The target is a PqqD family protein from an unclassified Rathayibacter. The site considered here is a mostly helical surface, with adjoining loops and a small part of a strand.

Target sequence: MRADTRRLRWRRHPDTAFVDVRGRILVLPLTPSPMSSPYAMQASVAEAWRVLAADAQDFTDIAERLALLHGVAADTIVDDLERMLTEMEKLMLVESLR

Starting antibody Fv: VH: EVQLVQSGAEVKKPGSSVKVSCKASGGTSNFYVISWVRQAPGQGLEWMGGISILYGTTNYAQKFQGRVTITADESTSTAYMELSSLRSEDTAVYYCARLDVYLDGDFIPSWGQGTLVTVSS VL: NFMLTQPHSVSESPGKTVTISCTRSSGSIGSHLLYWYQQRPGSAPTTVIYRGNKRPSGVPDRFSGSIDSSSNSASLTISGLKTEDEADYYCQSYDSSLRTWVFGGGTKLTVL

This is the structural model for those sequences.
């Protein structure tokens, strides 16, 4: 089991490139790998990507950005954000830092 | 660089309504929120409410709930604040402020120039 | 709703240092959506600190911000005071649970 995701800091993985094209984010990992391929992000995953930065940020800060954008309370989105960050980390698109 | 230009000063009678506009120029995304903030003469800044441009979601301060309506027109990049049932205590400068939540942004608000609304009989 | 409490006024001589406090009444004060604004008479506010302790481009490095979790407060510190620093200063924070922004009551800084 991983450490508590909500206590980590998160950033875009430094070895990625991306373009934002009308509601989609296309991300390419830059690290050589047999499995390197572009990823397409849509809807809520693309929104989470758009509020991430190259500098690491606290999970709660990211949640507040999304909450501001959606006009909702942060506690309504934290479960989805945790899931999305965890999945993006598995794909090497984001990274967590203590 | 985002610039916010507000509509001109208004003089209103008690009981009427006022609608102030805030037009953004220079921005390239709809990933932002607009807040409306007022300042009565000699007083501090008071948040009235705001709107998320992307989703149209509004939030209002309890004090203004029921009297304030905030809207936006994305095609003209213009936000509006309408305050109804005006009274002399509503005399103030009304500001719009834009906070971009976009990726790698500095999260620094841009402020409009302010709109003086005077309520007098 | 929470309140942000600031001193009504502070004064100090040119070249000296002032600190303006901003204390949150309930819930934890956070840095991410914490702002300090400077407002000169007749002008719109301008941001001097964002994210609790960061300066926008063009703001002198003699302006600094900090958070003290134990007192649940933020501070704006202005060193090397100049006469042009005479203004009103406001802190602002966001309550994401209530979806409301809150301003402090403002502090008038006089440079004598």
């Amino acid at each position: 089991m991983r450490a508590d995701t909500r206590r980590l800091r998160w950033r875009r993985h430094p070895d990625t490139a991306f373009v934002d094209v009308r509601g989609r984010i296309l991300v390419l990992p830059l690290t050589p790998s047999p499995m390197s391929s572009p990823y397409a992000m849509q809807a809520s995953v693309a929104e989470a990507w758009r509020v991430l930065a190259a500098d690491a940020q606290d999970f709660t800060d990211i949640a507040e950005r999304l909450a501001l954008l959606h006009g909702v309370a942060a506690d309504t989105i934290v479960d989805d954000l945790e899931r999305m960050l965890t999945e993006m980390e598995k794909l090497m698109l984001v990274e967590s830092l203590r | 660089e985002v610039q916010l230009v507000q509509s001109g000063a208004e003089v209103k009678k008690p009981g009427s309504s006022v609608k102030v506009s805030c037009k953004a120029s220079g921005g390239t995304s709809n990933f932002y929120v607009i807040s409306w903030v007022r300042q009565a003469p000699g007083q501090g800044l008071e948040w009235m409410g705001g709107i998320s441009i992307l989703y149209g979601t509004t939030n209002y301060a309890q004090k203004f709930q029921g009297r304030v309506t905030i809207t936006a027109d994305e095609s003209t990049s213009t936000a509006y604040m309408e305050l109804s049932s005006l009274r002399s205590e509503d005399t103030a400068v009304y500001y719009c402020a834009r906070l971009d939540v976009y990726l790698d942004g500095d999260f620094i608000p841009s402020w409009g120039q302010g709109t003086l609304v005077t309520v007098s009989s | 709703n929470f309140m942000l409490t600031q001193p009504h006024s502070v004064s100090e001589s040119p070249g000296k240092t002032v600190t303006i406090s901003c204390t949150r009444s309930s819930g934890s004060i956070g840095s991410h959506l914490l702002y300090w604004y400077q407002q000169r008479p007749g002008s719109a506010p301008t941001t001097v600190i964002y994210r609790g302790n960061k300066r926008p481009s063009g703001v002198p490095d003699r302006f600094s911000g900090s958070i003290d979790s134990s007192s649940n407060s933020a501070s704006l510190t202005i060193s090397g005071l100049k006469t042009e620093d005479e203004a009103d200063y406001y802190c602002q924070s966001y309550d994401s649970s209530l979806r409301t922004w809150v301003f402090g009551g403002g502090t008038k800084l006089t440079v004598l």

Binder residues carry H: or L: for the heavy or light chain, and target residues have no prefix. Numbering runs sequentially along each chain. All structures and outcomes here come from computation, and none is a measurement.

## Step 1: CDR-H2 and CDR-L3

H:Tyr55Asp with L:Ser96Asn is flagged for a predicted loss of affinity against the start. Neither design docks convincingly, so contacts cannot explain the loss. The start is kept.

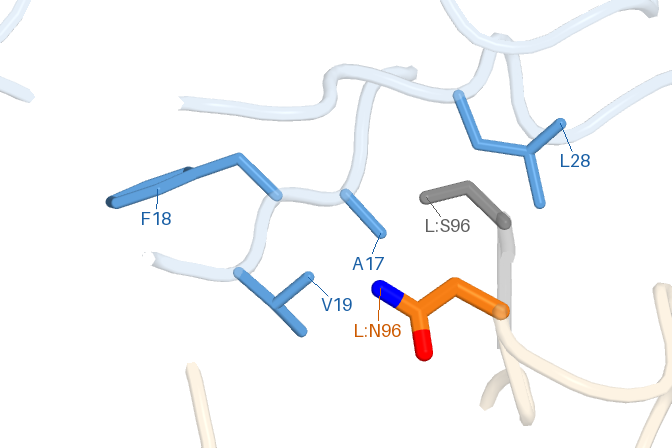
L:Ser96Asn near Phe18, Val19 and Leu28, with the old binder laid onto the new pose (old side chain gray, new orange, target blue). The close-ups each come from a single predicted structure, whose polar contacts are dashed; a bond that most other predictions lack is treated as absent in the text.

## Step 2: CDR-L3

With L:Tyr94Lys in place, predicted engagement is worse than for the start. A flexible cation replaces an aromatic ring, but without a reliable pose the cause stays open.

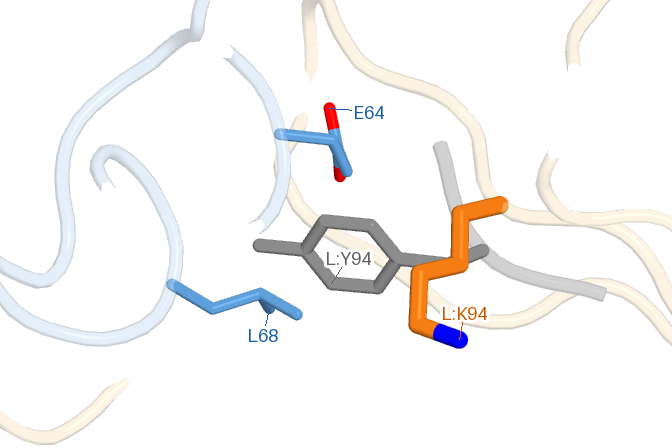
L:Tyr94Lys with Glu64 and Leu68.

## Step 3: A CDR-L3 pair

Grafting L:Tyr94Ala and L:Ser97Thr onto the start loosens its modelled grip. The pose is again uncertain, though a second loss on removing the ring hints that the tyrosine is useful.

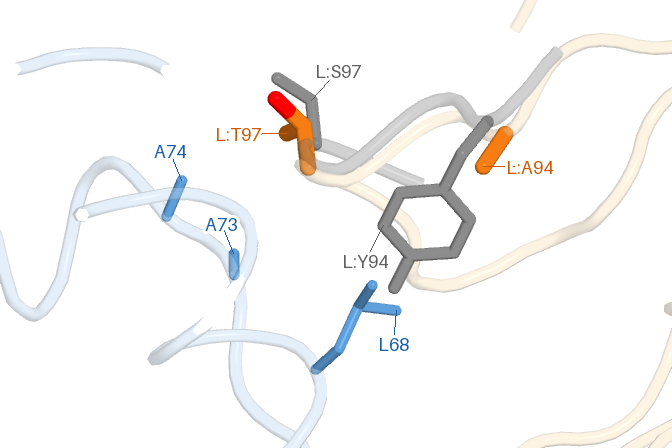
L:Tyr94Ala and L:Ser97Thr with Leu68, Ala73 and Ala74.

## Step 4: CDR-L1

The computed verdict on L:His32Asn is beneficial. A credible pose now appears, in which the asparagine rests against Asp61 and Arg65 and hydrogen-bonds to Glu64, Arg65 and the Asp61 backbone. A compact amide both donates and accepts hydrogen bonds, which probably suits this patch of mixed charge. This becomes the best design so far.

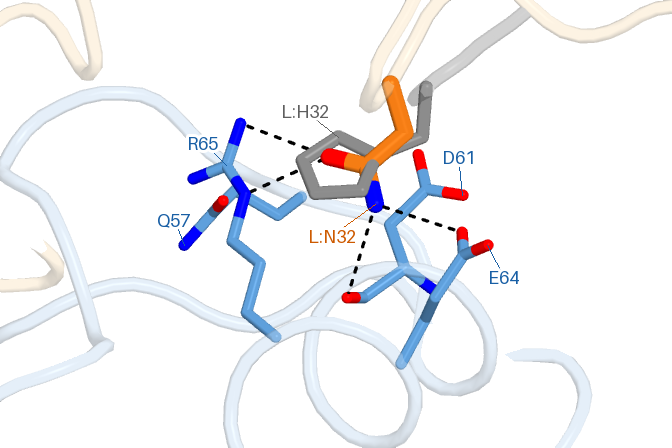
L:His32Asn with Asp61, Glu64 and Arg65.

## Step 5: A CDR-L1 pair

For predicted binding, L:Asn32Gly with L:Leu33Val is strongly detrimental, and no dependable pose remains. Glycine removes the hydrogen-bonding amide, while valine shortens a side chain that lay against Glu64 and Leu68. Either could be responsible, and neither is kept.

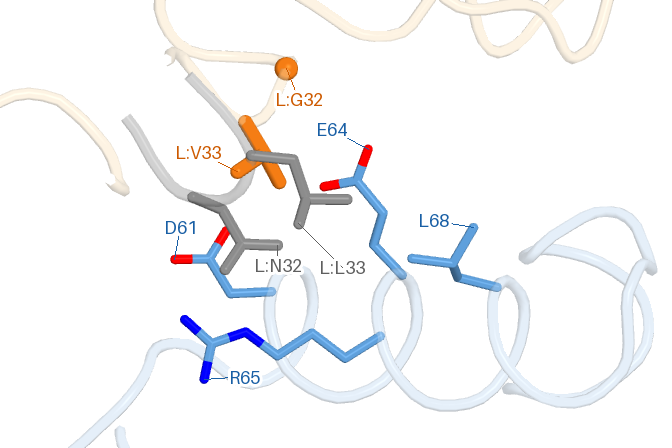
L:Asn32Gly and L:Leu33Val laid onto the earlier pose, with Asp61, Glu64, Arg65 and Leu68.

## Step 6: CDR-H3 and CDR-L1

H:Tyr102Arg with L:Asn32Phe is flagged for a large predicted loss of affinity. The model can no longer place the binder with confidence. H:Tyr102 leaned on Arg50, which may repel an arginine, and phenylalanine cannot make the side-chain hydrogen bonds of L:Asn32. Both mutations are dropped.

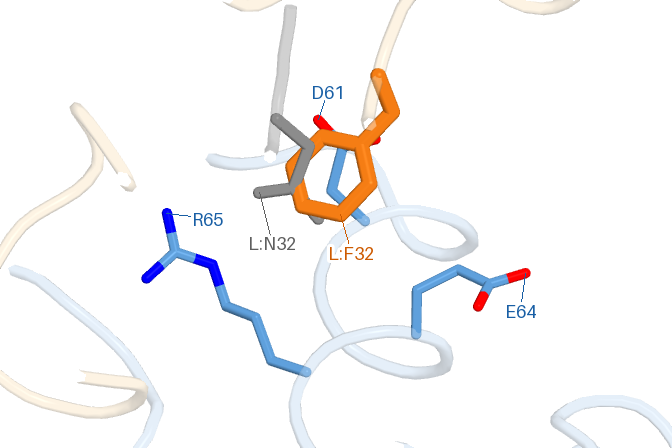
L:Asn32Phe with Asp61, Glu64 and Arg65.

## Step 7: CDR-H3 and CDR-L3

With H:Leu103Gly and L:Arg99Lys in place, predicted engagement is far better than for the best design so far. Leucine's packing against Phe18 and Arg50 gives way to a hydrogen bond between the glycine and Arg50 backbones, perhaps because the loop can settle differently. The lysine still touches Val72 and Ala73 but lacks arginine's bond to the Gly71 backbone.

Elsewhere, H:Phe31 reaches Glu47 and L:Arg51 hydrogen-bonds to Gln57. Both mutations are carried forward, and their effects cannot be separated.

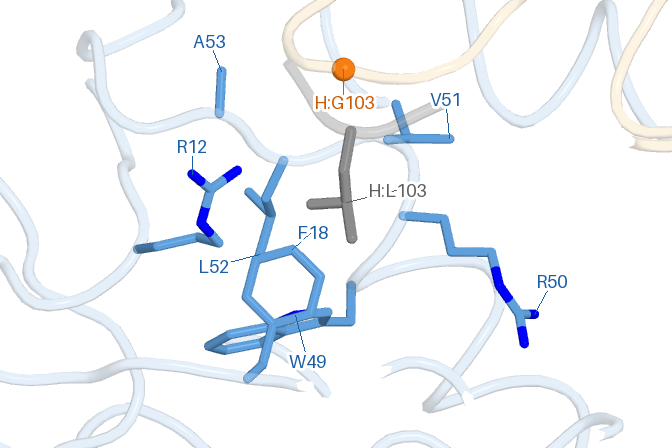
H:Leu103Gly with Phe18, Arg50 and neighbouring target residues.

## Step 8: CDR-H1

Grafting H:Phe31Asn onto the best design so far leaves its modelled grip about the same. Contact with Arg50 survives, while those with Glu47 and Leu69 go, as does the bond from L:Arg51 to Gln57. The ring seems dispensable, but with no gain, phenylalanine stays.

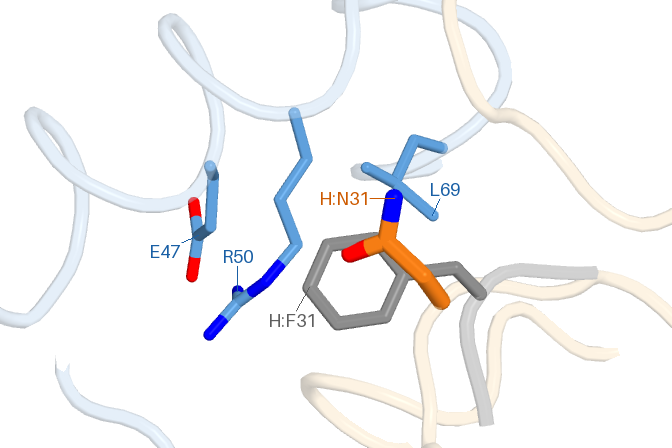
H:Phe31Asn with Glu47, Arg50 and Leu69.

## Step 9: CDR-H1 and CDR-H2

The computed verdict on H:Val33Glu with H:Ser52Arg is strongly detrimental, and the pose becomes unreliable. The valine sat against Leu68, and the serine hydrogen-bonded to the Leu69 backbone. Larger, charged side chains probably fit poorly against this nonpolar patch. The pair is discarded.

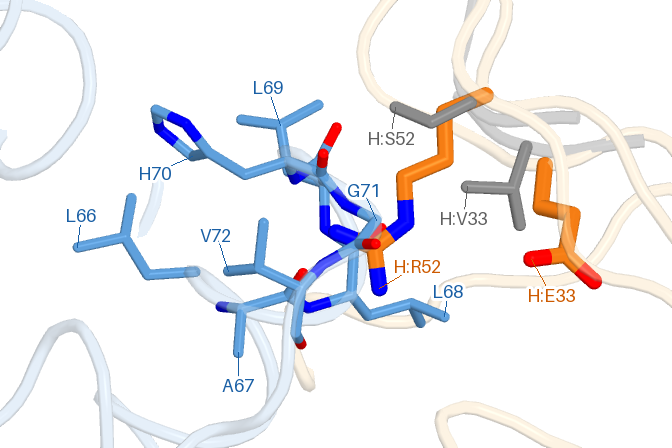
H:Val33Glu and H:Ser52Arg laid onto the earlier pose, with Leu68, Leu69 and His70.

## Step 10: A CDR-H3 pair

For predicted binding, H:Gly103His with H:Phe107Asp is beneficial. Histidine trades glycine's backbone bond with Arg50 for packing against Ala53 and Gln57. Aspartate forms a salt bridge with Arg65, where phenylalanine offered only packing, so matching that charge plausibly helps.

H:Val101 also gains a backbone hydrogen bond to Arg65 and contact with Leu68, and H:Tyr102 reaches Val51. Meanwhile H:Phe31 leaves Glu47, and L:Arg51 loses its bond to Gln57. Both mutations join the best design so far, though neither can be credited alone.

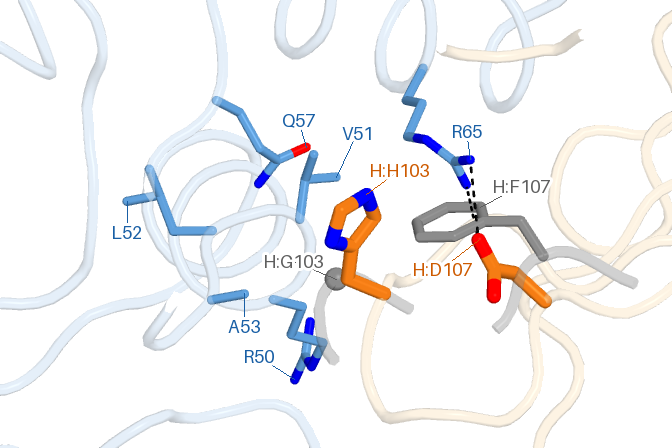
H:Gly103His and H:Phe107Asp with Arg50, Ala53, Gln57 and Arg65.

## Step 11: Position 101 in each chain

H:Val101Ile with L:Trp101Tyr is flagged for a predicted loss of affinity. Isoleucine keeps valine's contacts with Arg65, Leu68 and Leu69, and tyrosine still meets Leu68, so direct contacts explain little. H:Leu54 gains Leu69, but H:Tyr102 loses Val51 and L:Asn32 loses its backbone bond to Arg65. Even conservative swaps may shift their neighbours, and these are not kept.

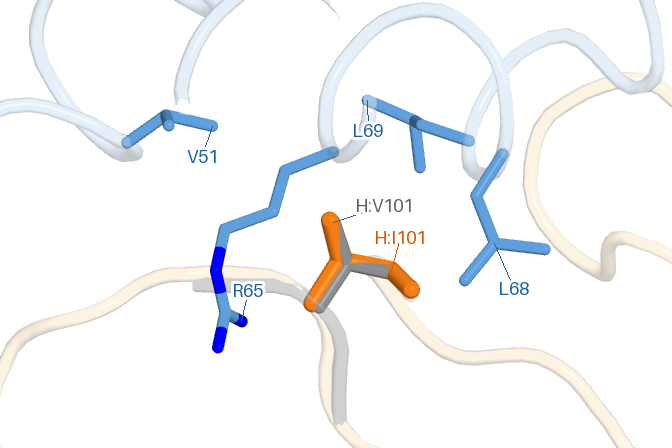
H:Val101Ile with Val51, Arg65, Leu68 and Leu69.

## Step 12: CDR-H3 and CDR-L3

With H:Asp104Gln and L:Tyr94Leu in place, predicted engagement is far worse. Neutral glutamine gives up the salt bridge to Arg12 and only grazes Arg12, Phe18 and Leu52. Leucine makes no lasting contact where tyrosine covered Glu64 and Leu68.

The backbone bonds from H:Val101 and L:Asn32 to Arg65 also vanish, and new packing by H:Leu54 and H:Asp107 apparently cannot compensate. Both mutations are dropped.

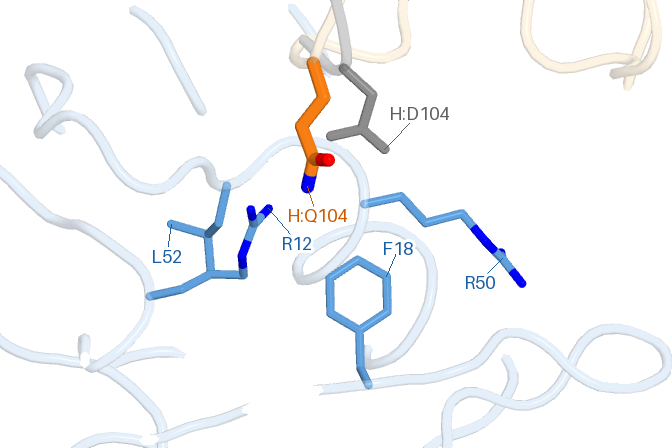
H:Asp104Gln with Arg12, Phe18 and Leu52.

## Step 13: Neighbours in CDR-H3

Grafting H:Val101Asp and H:Tyr102Leu onto the best design so far loosens its modelled grip. Valine touched Arg65, Leu68 and Leu69, and tyrosine touched Arg50, Val51 and Leu69, but neither replacement holds a consistent contact. H:His103 also leaves Ala53 and Gln57. A carboxylate is probably costly to bury beside leucines, and leucine may lack the ring's reach. Neither is kept.

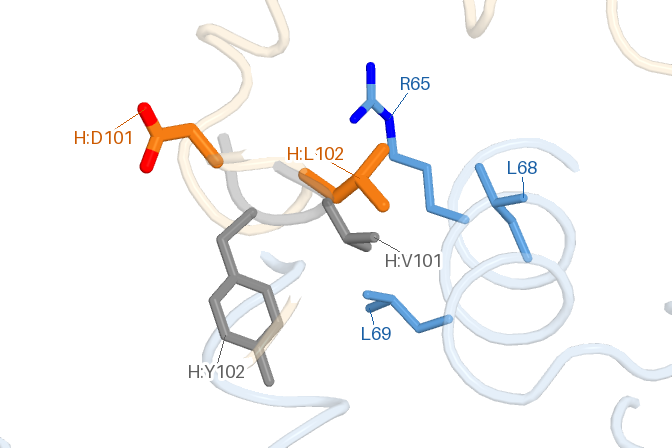
H:Val101Asp and H:Tyr102Leu with Arg65, Leu68 and Leu69, the old binder laid onto the new pose.

## Step 14: CDR-H1 and CDR-H2

The computed verdict on H:Phe31Leu with H:Tyr55Lys is essentially inconsequential. Leucine keeps Arg50 and adds Leu69. Lysine replaces a hydrogen bond to Glu47 with a salt bridge, keeping His70 but losing Leu69. Elsewhere, H:Leu54 meets Glu47 and L:Ser96 forms a backbone bond with Ala74, while H:Tyr102 loses Val51. Gains and losses seem to cancel, and the pair is not adopted.

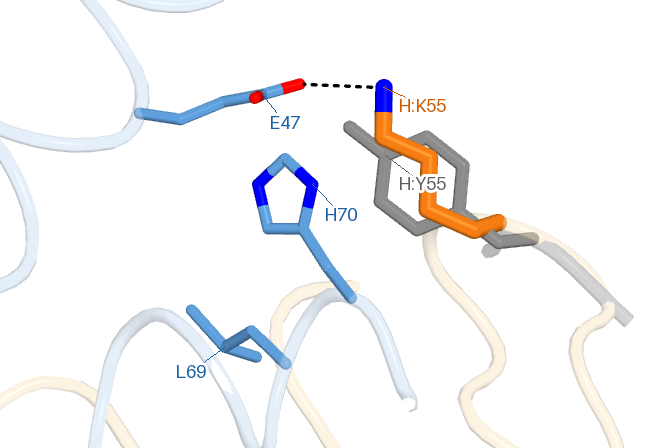
H:Tyr55Lys with Glu47, Leu69 and His70.

## Step 15: The serine at L:96

For predicted binding, L:Ser96Lys is detrimental. Lysine touches Glu64 as serine did, with no salt bridge despite the opposite charges. H:Asn59 loses its bond to the Gly71 backbone, H:Val101 loses Leu68 and H:Tyr102 loses Val51, suggesting that the longer side chain disturbs the wider fit. Serine stays.

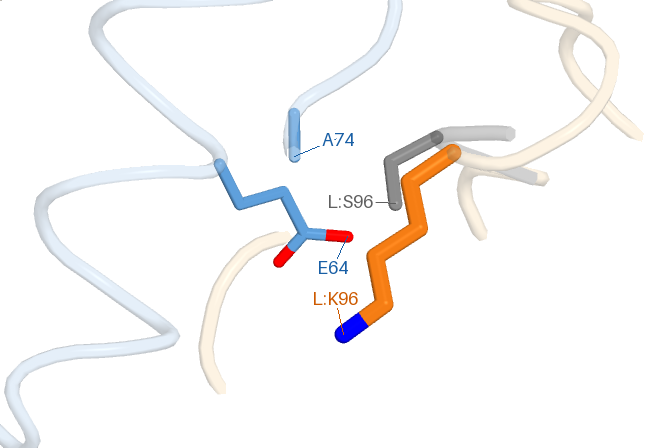
L:Ser96Lys with Glu64 and Ala74.

## Step 16: The tyrosine at L:94

L:Tyr94Arg is flagged for a predicted loss of affinity. Arginine keeps Leu68 and adds a hydrogen bond to the Val72 backbone, but both this position and L:Ser96 lose Glu64. L:Asn32 also loses its backbone bond to Arg65. Tyrosine stays, its broad ring probably spanning Glu64 and Leu68 better than any replacement tried.

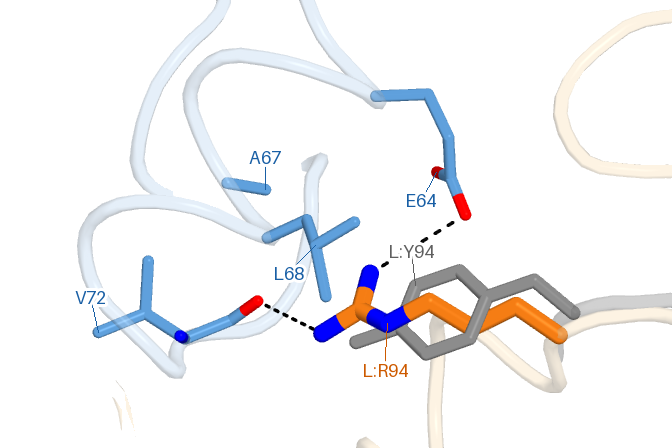
L:Tyr94Arg with Glu64, Leu68 and Val72.

## The overall best design

The step 10 design ranks highest, far above the start, and its predicted interface is moderately confident. It differs from the start by L:His32Asn, L:Arg99Lys, H:Leu103His and H:Phe107Asp.

Final sequence: VH: EVQLVQSGAEVKKPGSSVKVSCKASGGTSNFYVISWVRQAPGQGLEWMGGISILYGTTNYAQKFQGRVTITADESTSTAYMELSSLRSEDTAVYYCARLDVYHDGDDIPSWGQGTLVTVSS VL: NFMLTQPHSVSESPGKTVTISCTRSSGSIGSNLLYWYQQRPGSAPTTVIYRGNKRPSGVPDRFSGSIDSSSNSASLTISGLKTEDEADYYCQSYDSSLKTWVFGGGTKLTVL

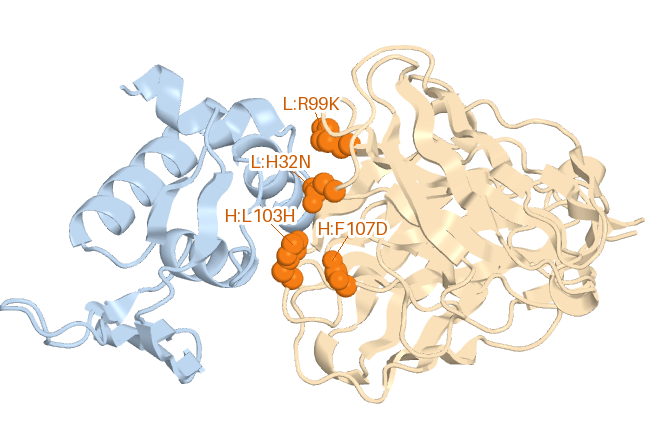
The final complex, with the target pale blue, the binder pale orange and side chains that differ from the start as orange spheres.

## What this target wants

The predictions favor nonpolar and aromatic cover for Leu68 and Leu69, supplied by H:Val33, H:Val101, H:Tyr102, L:Leu33, L:Tyr94 and L:Trp101. Around that core they favor short polar partners: an amide at L:32 for Asp61, Glu64 and Arg65, acids at H:104 and H:107 for Arg12 and Arg65 respectively, and serine at H:52 for the Leu69 backbone. Single mutations support L:Asn32, L:Tyr94 and L:Ser96, while the other preferences rest on paired changes.

Glycine and histidine at H:103 both appear in improved designs, and H:31 and H:55 tolerate the changes tried once the pose is established. The predictions disfavor charge against the leucine patch, removing the ring at L:94 and lysine at L:96. They also suggest that a new hydrogen bond or salt bridge is worth only as much as remains after the losses around it.